Client: Which surface does this antibody Fv cover on NP_4416A, a DNA-binding protein from Halobacteria?

Target: MSGEPTDEDLEELRKKKMEQLKEQGGEGQSEAAEAQRQQAEAQKKAILRKTLTDGARKRLNTVQMSKPQFGEKVEQQIVALAQSGRIQGKIDEEKMKELLQEMKPDSQSFDIKRR

Starting Fv: VH: EVQLQESGPSLVKPSQTLSLTCSVTGDDLVLSRQSWIRKFPGNKLEYMGYINPQGQTGYHPSLKSRISITRDTSKNQYYLQLNSVTTEDTATYYCASGLLDVWGAGTTVTVSS VL: DIVLTQSPATLSVTPGDSVSLSCRASQSVSNYLHWYQQKSHESPRLLIKYASTSVSGIPSRFSGSGSGTDFTLSINSVETEDFGMYFCQQSYSKLWTFGGGTKLEIK

Predicted complex (target, then binder):
Amino acid sequence: MSGEPTDEDLEELRKKKMEQLKEQGGEGQSEAAEAQRQQAEAQKKAILRKTLTDGARKRLNTVQMSKPQFGEKVEQQIVALAQSGRIQGKIDEEKMKELLQEMKPDSQSFDIKRR
Amino acid sequence: EVQLQESGPSLVKPSQTLSLTCSVTGDDLVLSRQSWIRKFPGNKLEYMGYINPQGQTGYHPSLKSRISITRDTSKNQYYLQLNSVTTEDTATYYCASGLLDVWGAGTTVTVSS
Amino acid sequence: DIVLTQSPATLSVTPGDSVSLSCRASQSVSNYLHWYQQKSHESPRLLIKYASTSVSGIPSRFSGSGSGTDFTLSINSVETEDFGMYFCQQSYSKLWTFGGGTKLEIK
């Protein structure tokens, strides 16, 4: 009956942490996991270079500097489309501008049901 | 180069469902907003709704209860469904892409018994 | 819902005249206002994007100005092929809207 964590409490907290890392794509800090992460990043960069013009990449990078989570979402969608073979040419700067505007979340997505 | 072409019936009876297909060439179906627009007799344009690259839709409030816009990316097509049509739905229907810089040729649909 | 009001509804002119068409928004749309031409039996054609940006292939006699709520399409020295309908359209909100149109006709 203490406020101190038990062994069961610590194990539950550890399991929660591992699940959180798994959901974030992290599998621990082993040398093999880090090598796989670096290879995945290299493949992503190669796909983006093949798929985006220099102007489009610059525009996306600017958004990523100010809104990193939004920029990552846009990147992931472009990579998925390219890997599925749905992109036949390069995305130029004007198309990137349109795509960024279309994917921008609604201004302030707060719950409107609260009063 | 992006090209769009509407297809579907030219005559629909009242209370039936109007179904149109837009065939898209190029990458725009997965990279750009795809829209449906109609022109009424009297030269008034109405933006009916869209489907965006993420598959999200938005509809004109007056059509919200009877309109559906869907797509099939494997066929490079997107679709308009308009339920319970009346003679007031008689119009030329256009599909358009992106910032409405590319349009189909349009298809005239008459709603008549 | 953003309402775009175009005026005049009809504009009768002689070829060679210079004209201005108005589009007024019910709330600010910044520069997210675009102009289209539609001739009889044709699809709409984009003339001006983002209030004042020229579009490739469009004659330079077409120009646009304005921001916020008040926008103008100008045609310097109207030619016979310019007669038809003109529409403004906003892309500021998720749901886009058109103005009611201006008919440009020969006097």

Consultant: It covers a mostly helical patch, where hydrophobic L81, I87, I91 and L99 lie among charged R86, E94, K95 and E102. All structures and outcomes here are computed, and none has been checked by experiment. Numbering is sequential along each chain; binder residues are marked heavy or light, and the rest are the target's.

Client: What about heavy Q to K at position 56 and D to R at 101?

Consultant: The variant ranks higher and is carried forward. Neither position, in CDR-H2 and CDR-H3 respectively, holds a steady contact before or after, so contacts don't explain the gain. Added positive charge may suit the acidic E94 and E98.

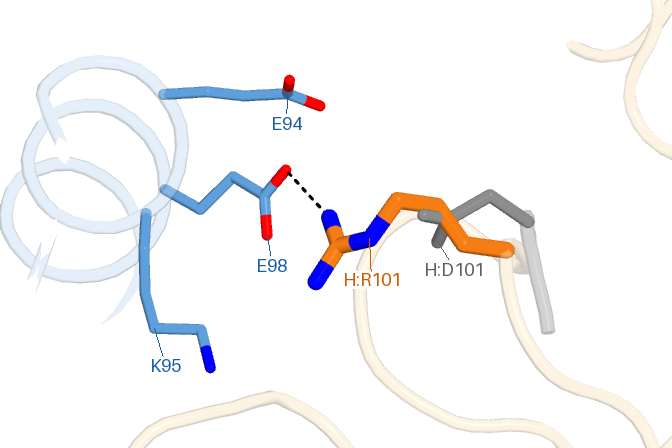
Heavy D to R at position 101, with the old side chain gray, the new one orange, and target E94, K95 and E98 blue. Only one of the repeated predictions is pictured each time, with dashes for its possible hydrogen bonds; only those that persist from model to model count as bonds in the text.

Client: And light Y to W at position 50 with K to L at 94?

Consultant: This comes out behind in the prediction. Either ring at light 50 rests against K97, but leucine cannot make the lysine's hydrogen bonds to the Q101 and K104 backbone. The pose shifts, and those lost bonds are the likelier cause.

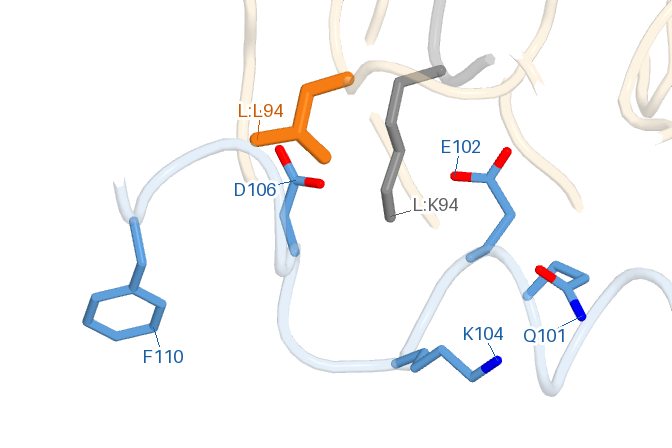
Light K to L at position 94, with target Q101, K104, D106 and F110.

Client: Heavy D to E at position 28 and Q to L at 54, plus light K to R at 94?

Consultant: The predicted effect is positive, and all three substitutions stay. Heavy E28 keeps the K95 salt bridge, heavy L54 still meets M103, and light R94 bonds to the K104 backbone. Leucine may suit the hydrophobic methionine better, but no substitution is isolated.

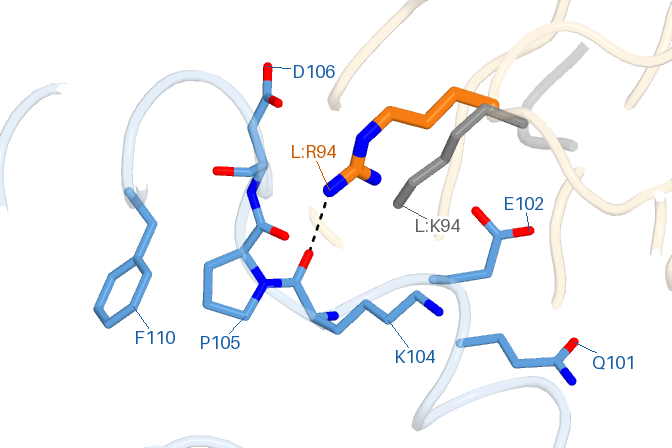
Light K to R at position 94, with target Q101, K104 and D106.

Client: Heavy D to E at position 27, S to H at 32 and L to R at 99?

Consultant: It ranks far lower than the best design so far, and cannot be placed reliably. Previously, heavy D27 touched I87 and bonded to Q88, while heavy S32 and L99 grazed E98. Larger side chains may not fit there.

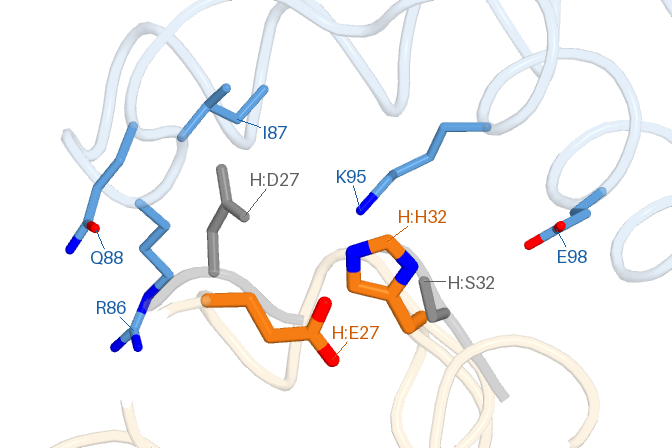
Heavy D to E at position 27 and S to H at 32, laid onto the earlier pose, with target I87, Q88, K95 and E98.

Client: Heavy V to D at position 30 and R to N at 33?

Consultant: These CDR-H1 substitutions are predicted to be strongly deleterious, leaving no trustworthy pose. Valine lay against L81 and R86, and arginine paired with E102. Putting charge beside a leucine and removing a salt bridge could both hurt.

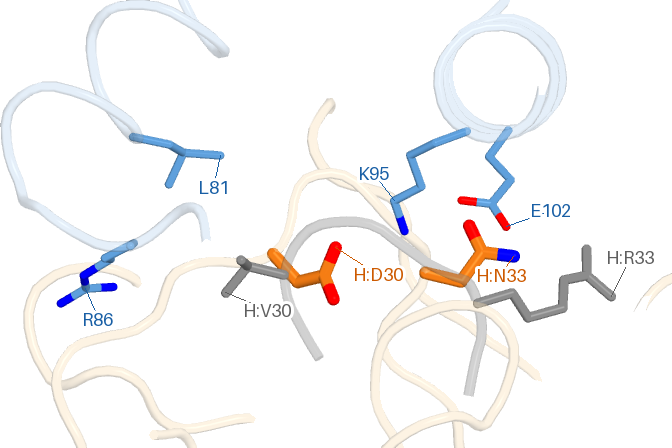
Heavy V to D at position 30 and R to N at 33, with target L81, R86 and E102.

Client: Heavy E to S at position 28, P to L at 53 and R to K at 101?

Consultant: The set is predicted to be neutral and isn't kept. Heavy S28 trades the K95 salt bridge for a bond to the R86 backbone, and heavy L53 adds M103 contact. Lysine lacks the bridges to E94 and E98 that heavy R101 makes by this stage. Gains and losses may cancel.

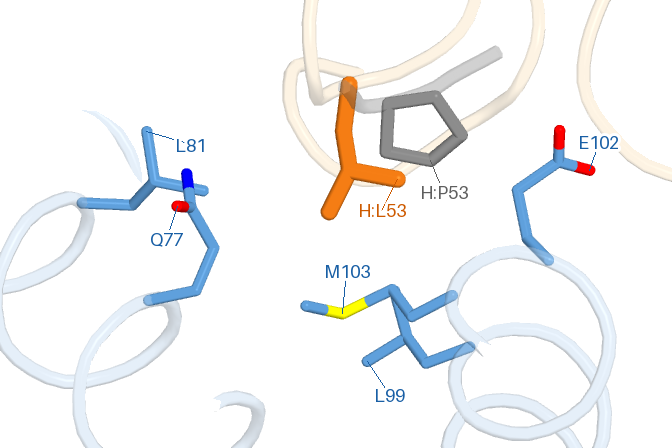
Heavy P to L at position 53, with target L99, E102 and M103.

Client: Heavy G to I at position 26 and G to T at 98, with light Y to T at 32?

Consultant: That falls far behind in the prediction. The original residues brush Q88, E98 and Q101 respectively; their replacements hold no steady contact, and the binder moves. The glycines may permit loop shapes that branched side chains resist.

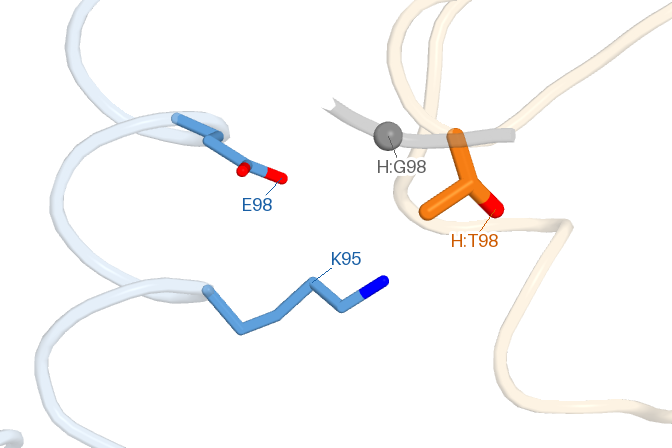
Heavy G to T at position 98, with target K95 and E98.

Client: Heavy S to F at position 32, P to L at 53 and R to G at 101?

Consultant: The predicted effect is strongly negative. Heavy F32 presses against K95, E98 and L99, heavy L53 exchanges E102 for Q77, and glycine loses the E94 and E98 salt bridges. The pose changes, perhaps pushed by the added bulk.

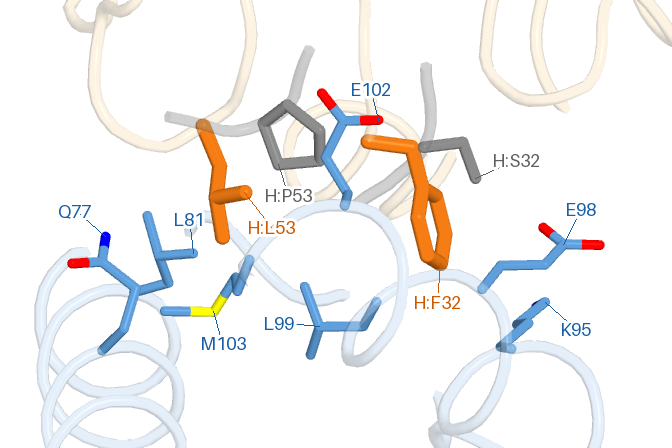
Heavy P to L at position 53 and S to F at 32, with target Q77, K95, E98 and L99.

Client: Heavy V to G at position 30 alone?

Consultant: It comes out ahead in the prediction and becomes the best design so far. Glycine gives up valine's contacts with L81 and R86, and its backbone bonds to Q77. Heavy E28 takes over those contacts, while heavy D27 leaves I87 and Q88 to pair with K95. Removing a side chain apparently lets CDR-H1 settle differently.

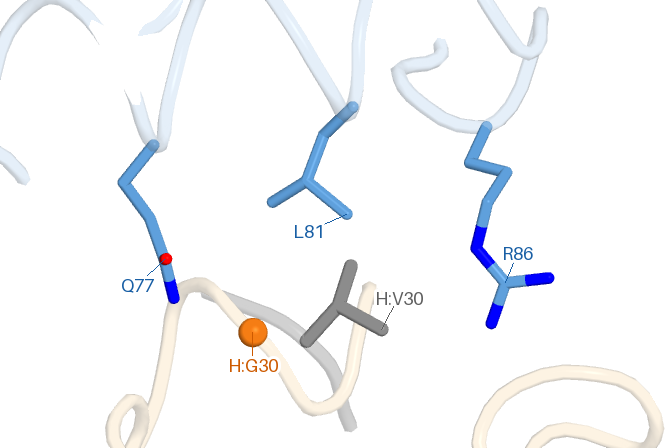
Heavy V to G at position 30, with target Q77, L81 and R86.

Client: Heavy G to E at position 30, L to F at 31 and S to I at 32?

Consultant: This variant ranks far lower. Heavy E30 pairs with K95 instead of bonding to Q77, heavy F31 reaches L99, and heavy I32 replaces a hydrogen bond to K95 with packing. The pose shifts and heavy D27 loses K95, suggesting that the enlarged loop fits poorly despite its new contacts.

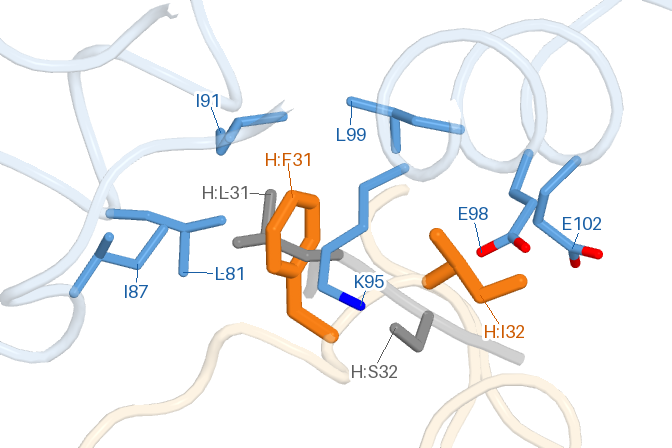
Heavy L to F at position 31 and S to I at 32, with target L81, I87, I91 and L99.

Client: Heavy S to E at position 32, with light Y to E at 92 and R to Y at 94?

Consultant: Together they are predicted to be strongly deleterious. In an altered pose, light E92 gains a backbone bond to Q101, but light Y94 only leans on K104 and D106, losing arginine's hydrogen bonds and salt bridge. Heavy E32 loses the K95 bond and approaches E98, which probably repels it.

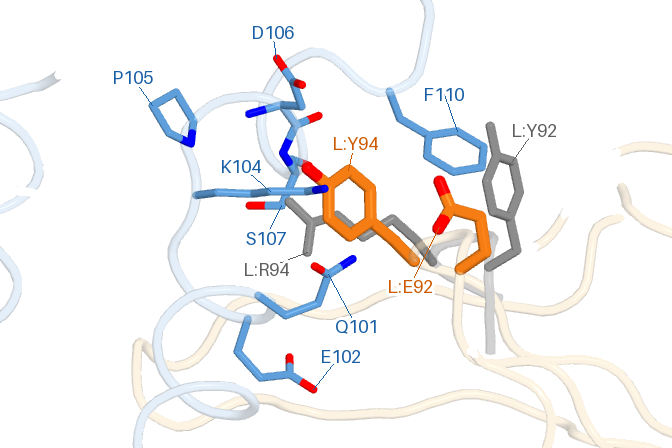
Light R to Y at position 94 and Y to E at 92, with target Q101, K104 and D106.

Client: Light Y to F at position 50?

Consultant: It ranks about level, so tyrosine stays. Without the hydroxyl, this CDR-L2 ring loses steady contact with K97, which suggests that contact contributes little.

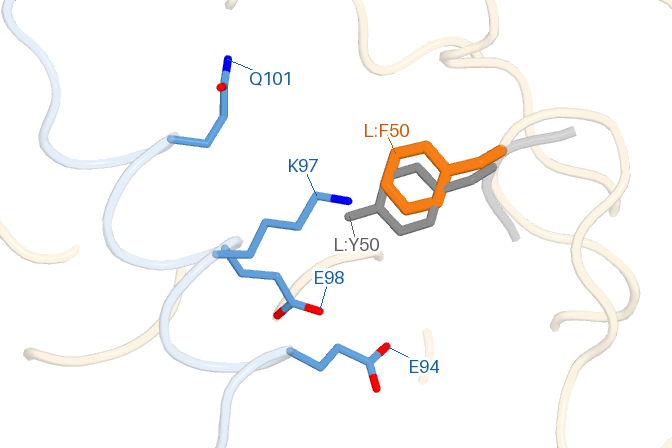
Light Y to F at position 50, with target E94, K97 and E98.

Client: Heavy G to V at position 30, P to L at 53 and L to N at 54?

Consultant: The prediction puts it far behind. Valine regains L81 and R86, but heavy positions 30 and 53 lose their backbone bonds to Q77. Heavy N54 bonds to Q77 instead of covering K73 and M103. The binder shifts, plausibly undoing the fit that glycine allowed.

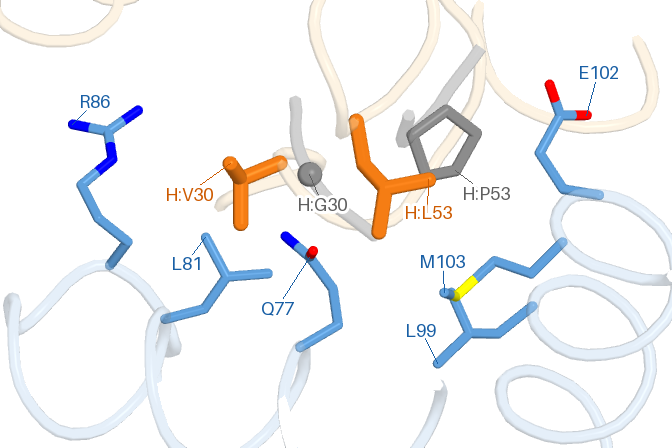
Heavy P to L at position 53 and G to V at 30, with target Q77, L81, R86 and M103.

Client: Light Y to E at position 32?

Consultant: This is predicted to be neutral and isn't adopted. The CDR-L1 tyrosine only skims Q101 and R114, and glutamate skims Q101, so there is probably little to lose.

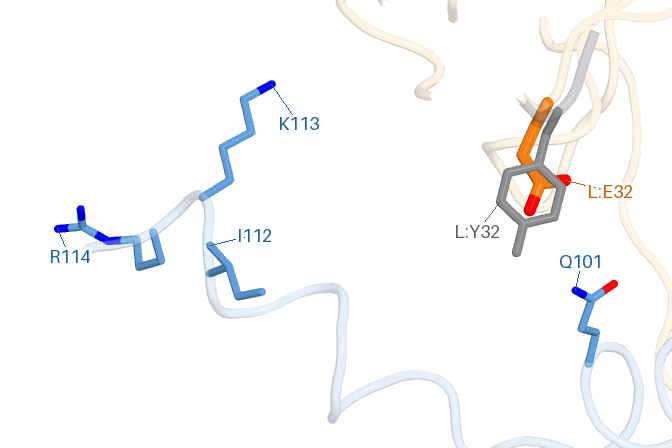
Light Y to E at position 32, with target Q101 and R114.

Client: Heavy G to V at position 26 and L to G at 99, with light Y to H at 50?

Consultant: It ranks far lower. Both heavy positions stay marginal to the interface, and light H50 loses K97. Heavy D27 and E28 swap partners, moving to R86 and K95 respectively. Since losing K97 was tolerated with phenylalanine, altered heavy loops are a plausible cause.

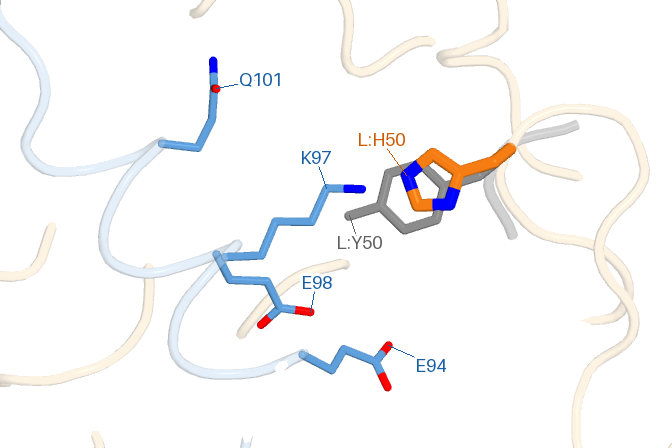
Light Y to H at position 50, with target E94, K97 and E98.

Client: Heavy P to V at position 53 and light K to N at 49?

Consultant: The predicted effect is large and negative. Heavy V53 keeps proline's contacts and adds M103, but light N49, in the framework, loses the E94 salt bridge, and light R94 loses its bridge to D106. Lost charge pairing or lost proline rigidity could be responsible.

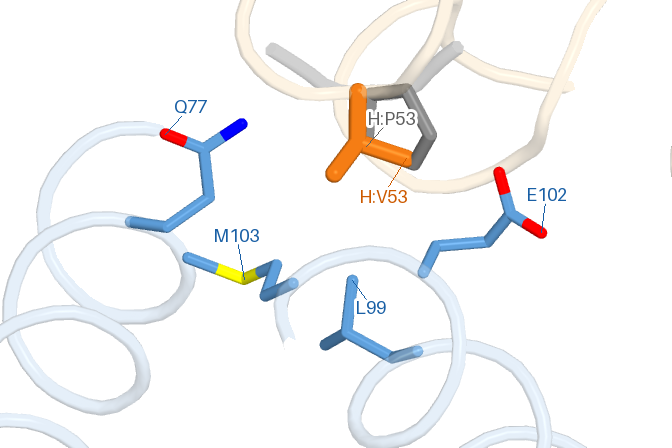
Heavy P to V at position 53, with target Q77, L99, E102 and M103.

Client: Which design is best overall?

Consultant: The one combining heavy E28, G30, L54, K56 and R101 with light R94. It ranks far higher than the start, with a confidently predicted interface.

Final Fv: VH: EVQLQESGPSLVKPSQTLSLTCSVTGDELGLSRQSWIRKFPGNKLEYMGYINPLGKTGYHPSLKSRISITRDTSKNQYYLQLNSVTTEDTATYYCASGLLRVWGAGTTVTVSS VL: DIVLTQSPATLSVTPGDSVSLSCRASQSVSNYLHWYQQKSHESPRLLIKYASTSVSGIPSRFSGSGSGTDFTLSINSVETEDFGMYFCQQSYSRLWTFGGGTKLEIK

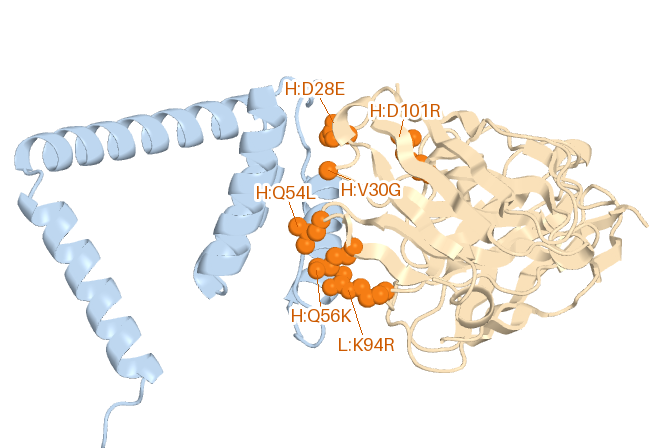
The final complex, with the target pale blue, the binder pale orange and the changed side chains as orange spheres.

Client: What does this target want from a binder?

Consultant: The predictions favor hydrophobic contacts ringed by complementary charges. Heavy L31 covers L81, I87 and I91, heavy P53 meets L99, and heavy L54 meets M103. Acids at heavy 27 and 28 pair with K95 and R86, while heavy R33, light K49 and light R94 pair with E102, E94 and D106. Glycine at heavy 30, bonding to Q77, is the only individually isolated gain, and small, polar serine appears to suit heavy 32.

Light 32 and 50 each tolerate a substitution. The predictions disfavor bulk or negative charge at heavy 32, branched replacements for the heavy loop glycines, and removal of those basic partners, though these warnings all come from combined substitutions.